# Reshaping a minibinder for a Porphyromonas protein, mutation by mutation

The surface covered by this binder combined hydrophobic strand residues, exposed loops and a stretch rich in lysine and arginine. It belonged to a prolyl-tRNA synthetase associated domain-containing protein from Porphyromonas. All structures and binding effects described here were computed, not measured.

Target sequence: MDKQAIYDYLQERHIDYQLTEHAAAHSMTTLSELGLPHPEAMAKNIFVRDDRHERFYLITLRGDKRVKLNKFKRLYGTRTLTFASEEELERILGLKAGSVSPLGLLHDPTHQVELYLDSEYAAEGALIGIHPCDNTATLCLPVRSLVELLRAEGKGIHFVDAAQLW

Starting 67-residue minibinder: DENELEFTFYNEIDSSSETVRVRKDDIEAIEKVLRKYKENPGIELYVSSSDDDDDAYEEAVEELLGL

Co-folded model of the target and the binder:
Amino acid sequence: MDKQAIYDYLQERHIDYQLTEHAAAHSMTTLSELGLPHPEAMAKNIFVRDDRHERFYLITLRGDKRVKLNKFKRLYGTRTLTFASEEELERILGLKAGSVSPLGLLHDPTHQVELYLDSEYAAEGALIGIHPCDNTATLCLPVRSLVELLRAEGKGIHFVDAAQLW
Amino acid sequence: DENELEFTFYNEIDSSSETVRVRKDDIEAIEKVLRKYKENPGIELYVSSSDDDDDAYEEAVEELLGL
């Protein structure tokens, strides 16, 4: 889906969001100039796969956090993990580099990808800043709305304590 | 594969990445990876191996190099 299709999808479901459209953000200077209404809610999205190309994980953390893949592996009992290729990102989530987003799970009809979402986003009233599958826009919306949407589409969602992953 | 490490240089702003594979015993190649990391602020470095027994080695490399 392109960004307009995402907007239509959310509007059809009466999901409130704040939209900021911008040039593609490729640097910290460009990102800081976007004028986002809730810059502290911006997520970092890391798309990884196992060594057999069978299981895929989208790890979504608040943007200032890091993950060590070997700690994720131990905590969740996965096989050895590495970054998925750009080909895998496009084929599995319908996304290009620079536009990785939990909304890409809407392009995963076989449910190959599990979402691991930072537990800070589980707080009451939490907002999340993500791309609408296009890096020329940023949505800010309630995490509850995003989680309910993805679960209604049959997606696997887990909350993780980022402190256990670093 | 089982004798290699994968290093991924990740730009969190545009989600772009570059992955290089180096042999575990190729200290010069590992040092080049880390020089590139240290010389490029704003890039994250990730380490992975195809072998489960190498988690301790990955952690030791990360610790020694301040990752």
């Amino acid at each position: 889906m392109d960004k307009q299709a995402i907007y239509d999808y959310l509007q059809e479901r009466h999901i409130d969001y704040q939209l900021t459209e911008h040039a593609a953000a490729h640097s910290m200077t460009t990102l800081s100039e976007l004028g986002l209404p809730h810059p502290e809610a911006m997520a970092k999205n890391i798309f990884v796969r196992d060594d057999r190309h069978e299981r895929f994980y989208l790890i979504t953390l608040r943007g200032d956090k890091r993950v060590k893949l070997n700690k994720f592996k131990r905590l969740y009992g996965t096989r050895t993990l590495t970054f998925a290729s750009e080909e895998e990102l496009e084929r599995i989530l319908g996304l290009k580099a620079g536009s990785v987003s939990p909304l890409g799970l809407l392009h995963d009809p076989t449910h190959q990808v599990e979402l691991y979402l930072d537990s800070e986003y589980a707080a009451e009233g939490a907002l999340i800043g993500i791309h609408p599958c296009d890096n020329t826009a940023t949505l800010c919306l309630p995490v509850r709305s995003l989680v309910e949407l993805l679960r209604a589409e049959g997606k696997g969602i887990h909350f993780v304590d980022a402190a256990q992953l670093w | 594969d089982e004798n290699e490490l994968e290093f991924t240089f990740y730009n969190e702003i545009d989600s772009s990445s570059e992955t290089v594979r180096v042999r575990k015993d190729d200290i010069e190649a590992i040092e080049k990876v880390l020089r590139k990391y240290k010389e490029n602020p704003g890039i994250e470095l990730y380490v992975s191996s195809s072998d489960d027994d190498d988690d301790a080695y990955e952690e030791a490399v990360e610790e020694l190099l301040g990752l």

Each variant was compared with the parent sequence, the best design up to that point. Mutations always refer to the binder.

## D51N and D52Y

The bottom line on D51N with D52Y was essentially unchanged predicted binding. In this loop, Asp52 gave up a salt bridge to target Lys73 and a hydrogen bond to Thr80, while Tyr52 bonded to Lys73 through the backbone. Asn51 made no lasting contact. The parent stayed.

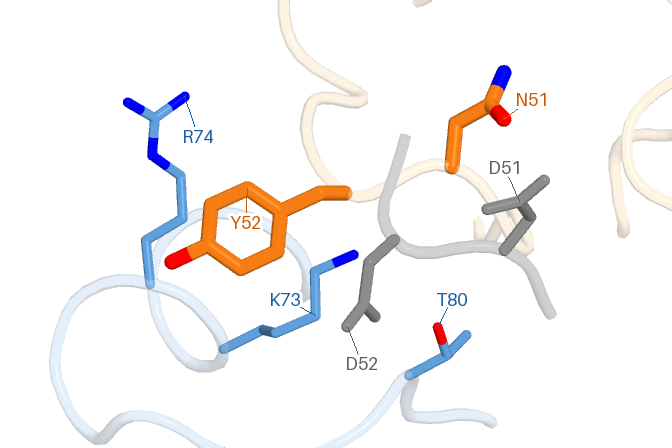
D51N and D52Y near target Lys73, Arg74 and Thr80, with old side chains gray, new ones orange and target residues blue. These views use one predicted model apiece and draw its polar contacts as dashes; the text counts only contacts that most of the models share.

## L67D

L67D modified the binder's last residue, and predicted affinity held steady. Leu67 had only grazed target Lys68 and Trp166, and aspartate found no partner. Although salt bridges to target Lys73 and Arg74 disappeared elsewhere, no cost was apparent. The parent stayed.

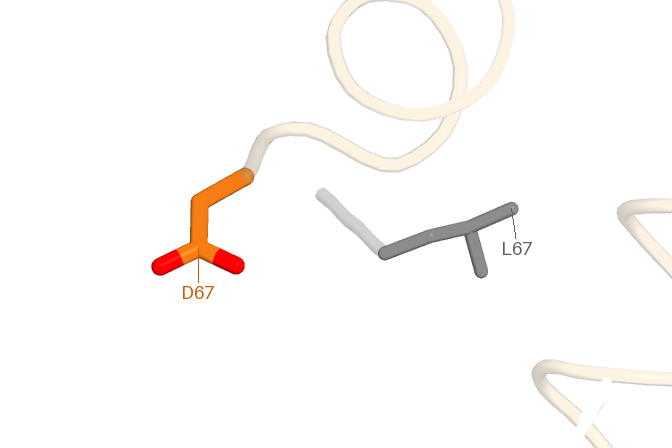
L67D, with the old binder laid onto the new pose and no target residue close enough to draw.

## I13V

For the binder carrying I13V, predicted association was favored over the parent. Valine, one carbon smaller, rested against the same target residues as isoleucine: Ala25, His26, Ser27, Met28 and Leu31. It may have fitted this loop more comfortably, but the contacts did not explain the gain. This became the parent.

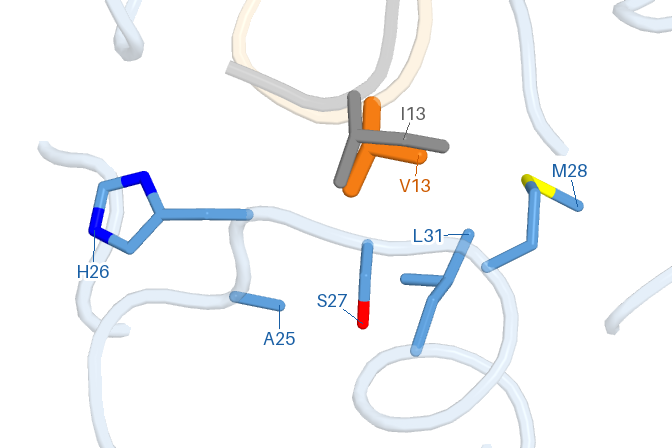
I13V beside target Ala25, His26, Ser27, Met28 and Leu31.

## V13A, E44M, L45K and E59S

Together, V13A, E44M, L45K and E59S greatly weakened predicted binding, leaving no reliable pose. Alanine offered less packing surface than Val13, and methionine could not reproduce the salt bridges from Glu44 to target Lys44 and Arg66. No single mutation could be blamed, and all were discarded.

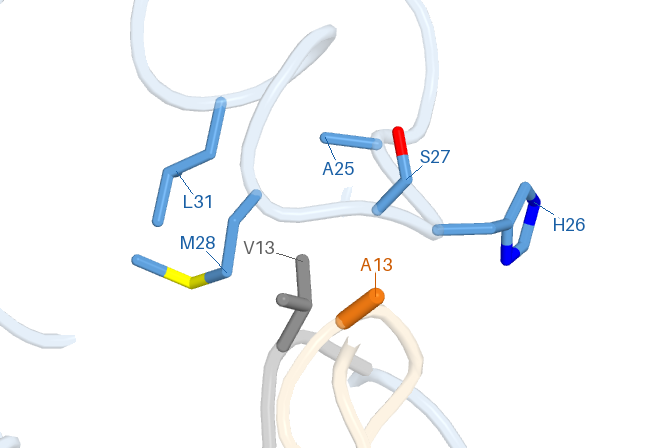
V13A, laid onto the earlier pose, near target Ala25 through Met28 and Leu31.

## E44M and L45I

E44M with L45I came out with poorer predicted binding. In the third strand, Met44 packed against target Val67 in place of the glutamate's salt bridges, and position 45 lost its backbone hydrogen bond to target Arg66. The pose shifted, suggesting that these polar contacts had helped position the strand. The parent stayed.

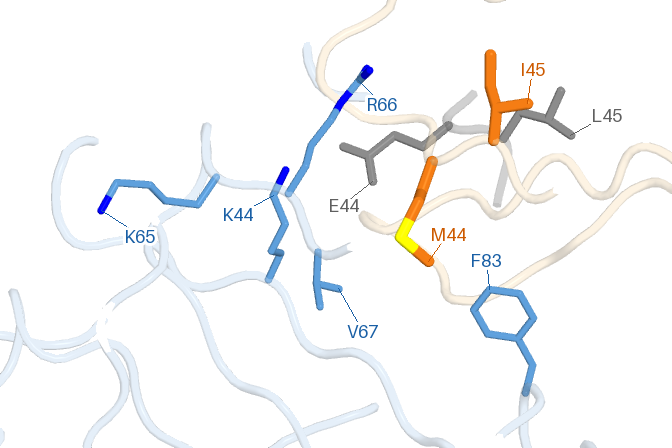
E44M and L45I near target Lys44, Arg66, Val67 and Phe83.

## S49D and S50N

With S49D and S50N, predicted affinity stayed level. Both loop positions merely brushed target Thr80 before and after, so the new polar groups apparently had little to engage. Neither was kept.

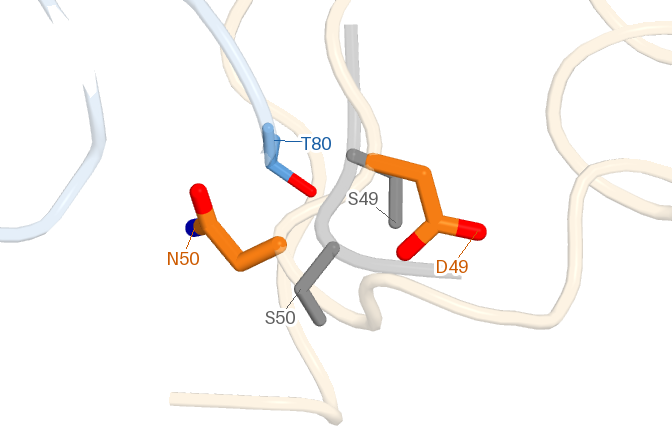
S49D and S50N near target Thr80.

## Y10W and S15E

The variant carrying Y10W and S15E was predicted to associate more favorably than its parent. In the first strand, Trp10 lost tyrosine's hydrogen bond to the backbone of target Asn45 but packed against Lys44 and Phe83.

Ser15, in the second strand, had only packed on target Val100. Glu15 also hydrogen-bonded to the backbone of Gly98, Ser99 and Val100, a natural role for a carboxylate facing a loop's amide groups. Both mutations were carried forward.

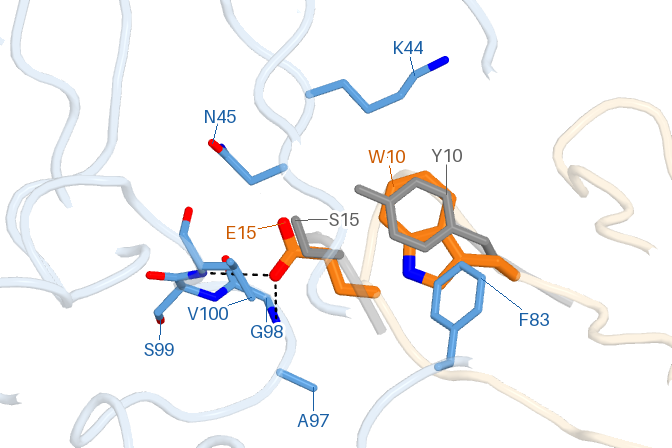
Y10W and S15E with target Lys44, Asn45, Phe83 and Ala97 through Val100.

## N11D, D14T, V47L and E58D

N11D, D14T, V47L and E58D jointly strengthened predicted binding. Thr14 preserved its loop's backbone bond to target Gly98 and added packing against His26. In the second helix, Asp58 kept a hydrogen bond to target Asn70 and now leaned on Lys68. Positions 11 and 47 made little contact. Credit could not be divided, and all entered the parent.

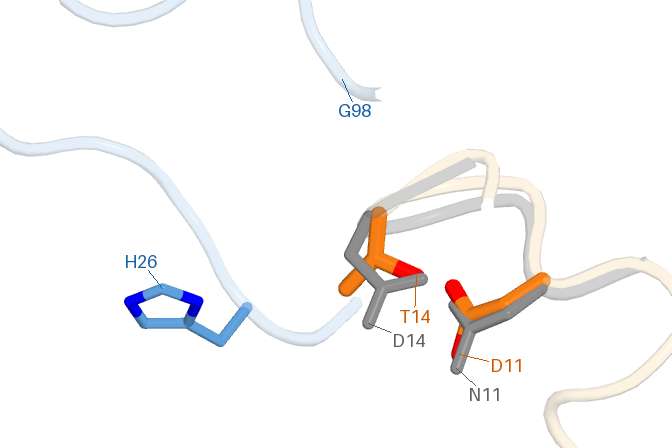
N11D and D14T with target His26 and Gly98.

## D52W and E62D

The net predicted result of D52W and E62D was unaffected binding. Previously disengaged, position 52 gained a backbone hydrogen bond to target Arg74, while the shorter Asp62 maintained the helix's salt bridge to target Lys68. The parent stayed.

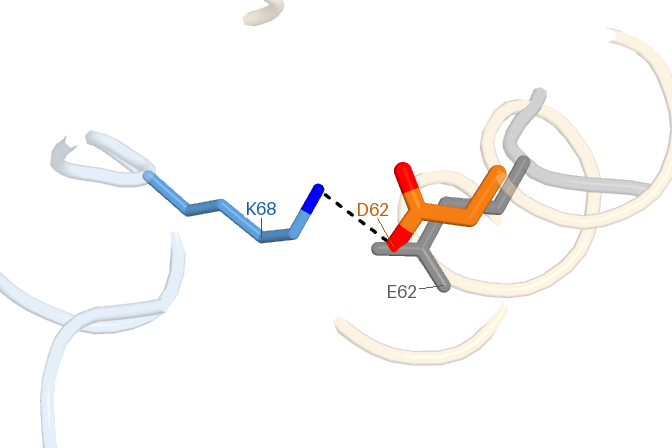
E62D beside target Lys68.

## W10D, Y37F, Y46F and D55E

When W10D, Y37F, Y46F and D55E were introduced, predicted affinity fell steeply and no dependable pose emerged. Trp10 had covered target Lys44, Ile46 and Phe83, so placing a small charged group on this largely hydrophobic patch was a plausible cause. Tyr46 had packed on the same patch and also changed, leaving the cause unresolved. The variant was dropped.

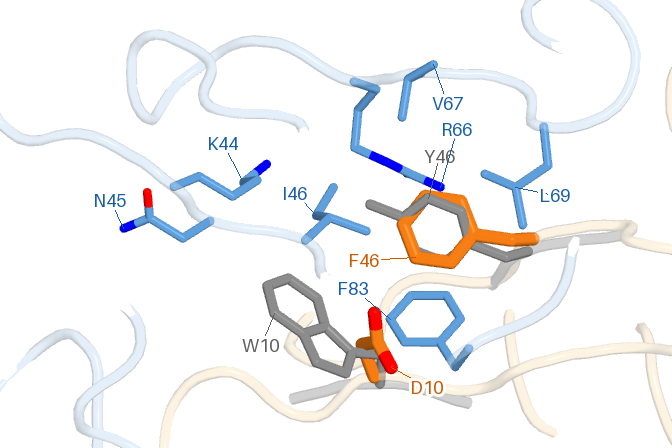
W10D and Y46F, laid onto the earlier pose, near target Lys44, Ile46, Val67, Leu69 and Phe83.

## T14G, E15V, S48M and E62S

For T14G, E15V, S48M and E62S, predicted association was strongly disfavored. Gly14 lost its hold on target His26 and Gly98, and Val15 could not supply glutamate's hydrogen bonds. Met48 traded a bond to the backbone of target Leu81 for packing, while Ser62 reduced the Lys68 salt bridge to a hydrogen bond. The parent stayed.

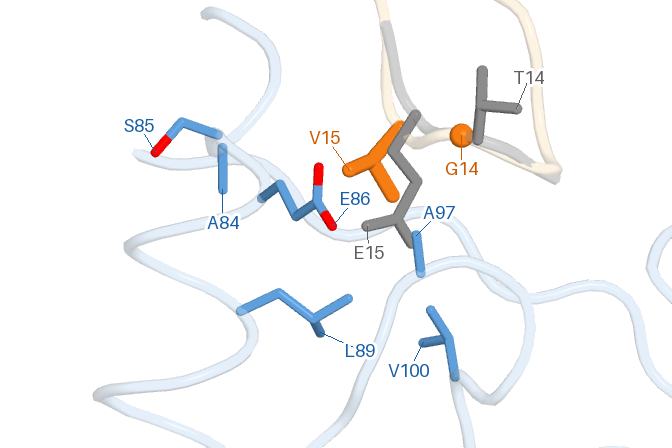
T14G and E15V near target Glu86, Ala97 and Val100, with the old binder laid onto the new pose.

## E15Q

E15Q alone sharply weakened predicted binding. Gln15 bonded to the backbone of target His26 instead of Gly98, Ser99 and Val100, and binder Trp10 lost packing on target Lys44 and Ile46. Glutamine nearly matches glutamate in size, so the charged carboxylate was probably what this loop required. Glu15 was retained.

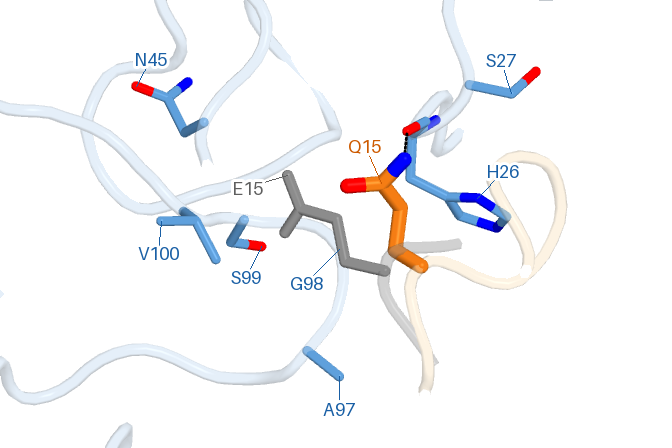
E15Q with target His26, Ser27, Asn45 and Ala97 through Val100.

## D54N and D55E

D54N with D55E amounted to poorer predicted binding. In the second helix, position 54 lost its salt bridge to target Lys73 and its packing on Asn70, with nothing in exchange. Glu55 still paired with target Arg74. The variant was set aside.

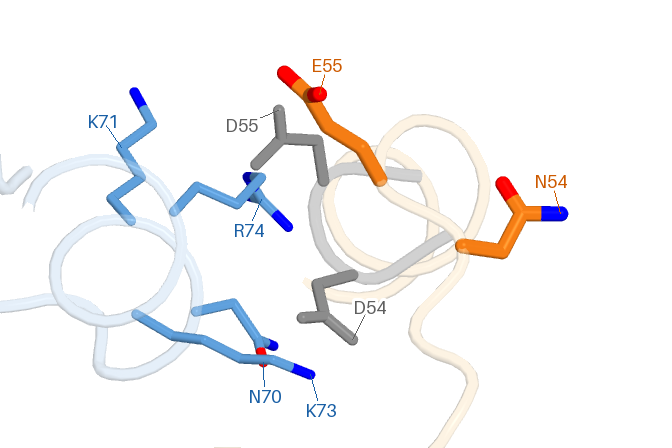
D54N and D55E near target Asn70, Lys71, Lys73 and Arg74.

## D54G and E62D

Modified by D54G and E62D, the binder rose in predicted affinity. Gly54 also gave up the Lys73 salt bridge, but backbone hydrogen bonds formed from positions 47 and 54 to target Asn70 and from 49 to Lys73. Removing a side chain may have allowed a closer approach, which asparagine would not. Asp62 still paired with target Lys68, and both mutations were kept.

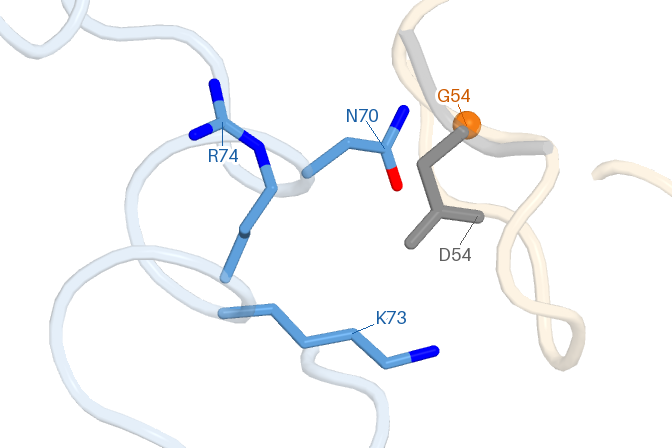
D54G near target Asn70, Lys73 and Arg74.

## E12P, S49V and D51G

With E12P, S49V and D51G, predicted association surpassed that of the parent. Val49 lost a backbone bond to target Thr80 but added packing on Asn70, and Ser50 joined positions 49 and 51 in backbone bonding to Lys73. Pro12 gave up packing on target Met28, though proline may have stiffened its loop. All were carried forward.

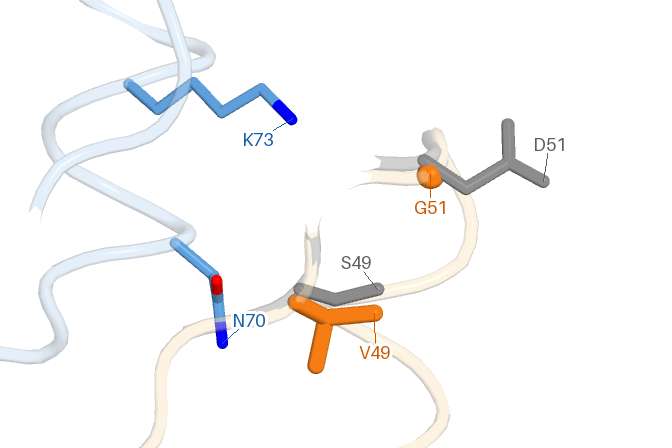
S49V and D51G beside target Asn70 and Lys73.

## E6R, W10Y, L47I and D58N

E6R, W10Y, L47I and D58N together weakened predicted binding. Arg6 lost glutamate's hydrogen bond to target Thr82 and brought a like charge near target Arg49. Tyr10 regained the Asn45 backbone bond but packed less broadly than tryptophan. Ile47 and Asn58 both lost hydrogen bonds to target Asn70. The parent stayed.

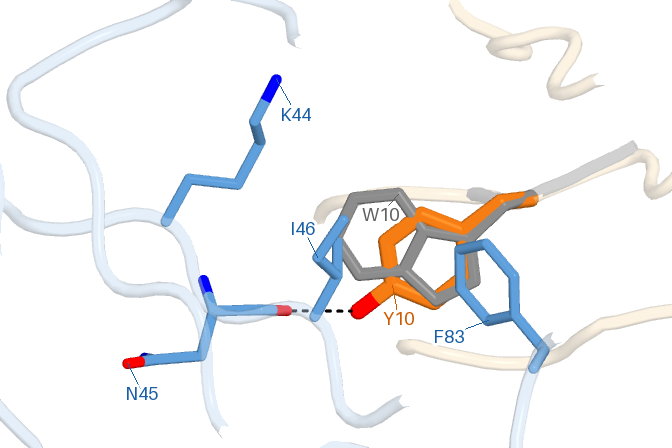
W10Y with target Lys44, Asn45, Ile46 and Phe83.

## E6Y and D58Q

The bottom line on E6Y with D58Q was poorer predicted binding. Tyr6 made no lasting contact in place of the bond to target Thr82, and Gln58 touched Lys68 but released Asn70. Acids appeared to suit these positions, although neither was tested alone. Both mutations were discarded.

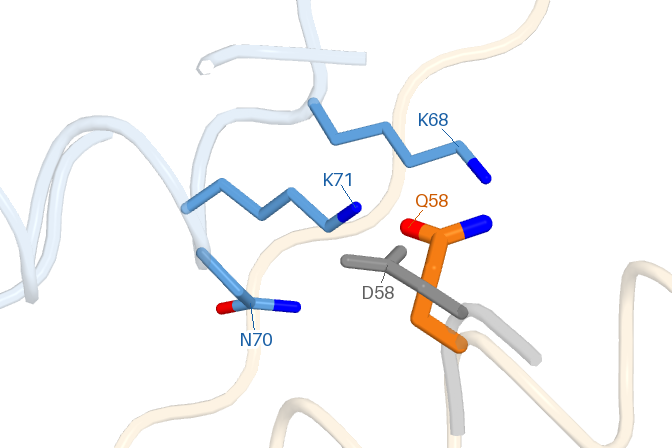
D58Q near target Lys68, Asn70 and Lys71.

## What this target wants from a binder

The best design came from the E12P, S49V and D51G variant. It was predicted to bind far better than the start, with a confidently modelled interface.

Final sequence: DENELEFTFWDPVTESSETVRVRKDDIEAIEKVLRKYKENPGIELYLSVSGDDGDAYDEAVDELLGL

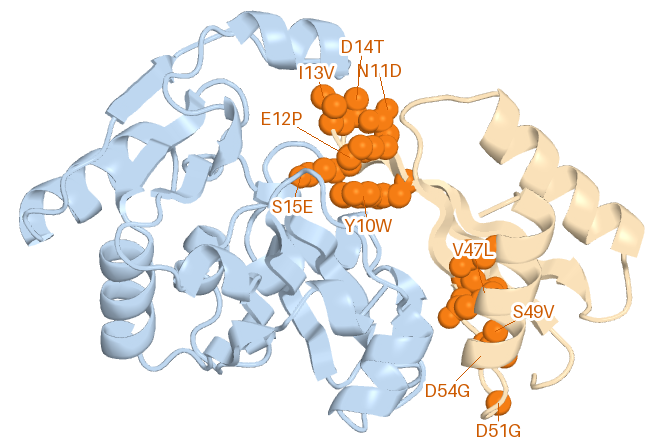
The final complex, with the target pale blue, the binder pale orange and side chains that differ from the start as orange spheres.

The predictions favored aromatic side chains, Trp10 and Tyr46, over target Ile46 and Phe83, and a compact valine at binder position 13 against the loop around target His26. Glutamate at position 15, bonded to the target backbone from Gly98 to Val100, was the clearest requirement.

The favored design also placed acids opposite the target's basic residues: Glu44 by Lys44 and Arg66, Asp55 by Arg74, and Asp58 and Asp62 by Lys68, while Glu6 bonded to target Thr82. Binder positions 47 and 49 through 51 held target Asn70 and Lys73 through backbone bonds, with glycine at 54 possibly making room.

The predictions argued most directly against neutralizing Glu15. Variants that removed the acids at 6, 44 or 58, or put a charge at position 10, also fared worse, though always alongside other mutations.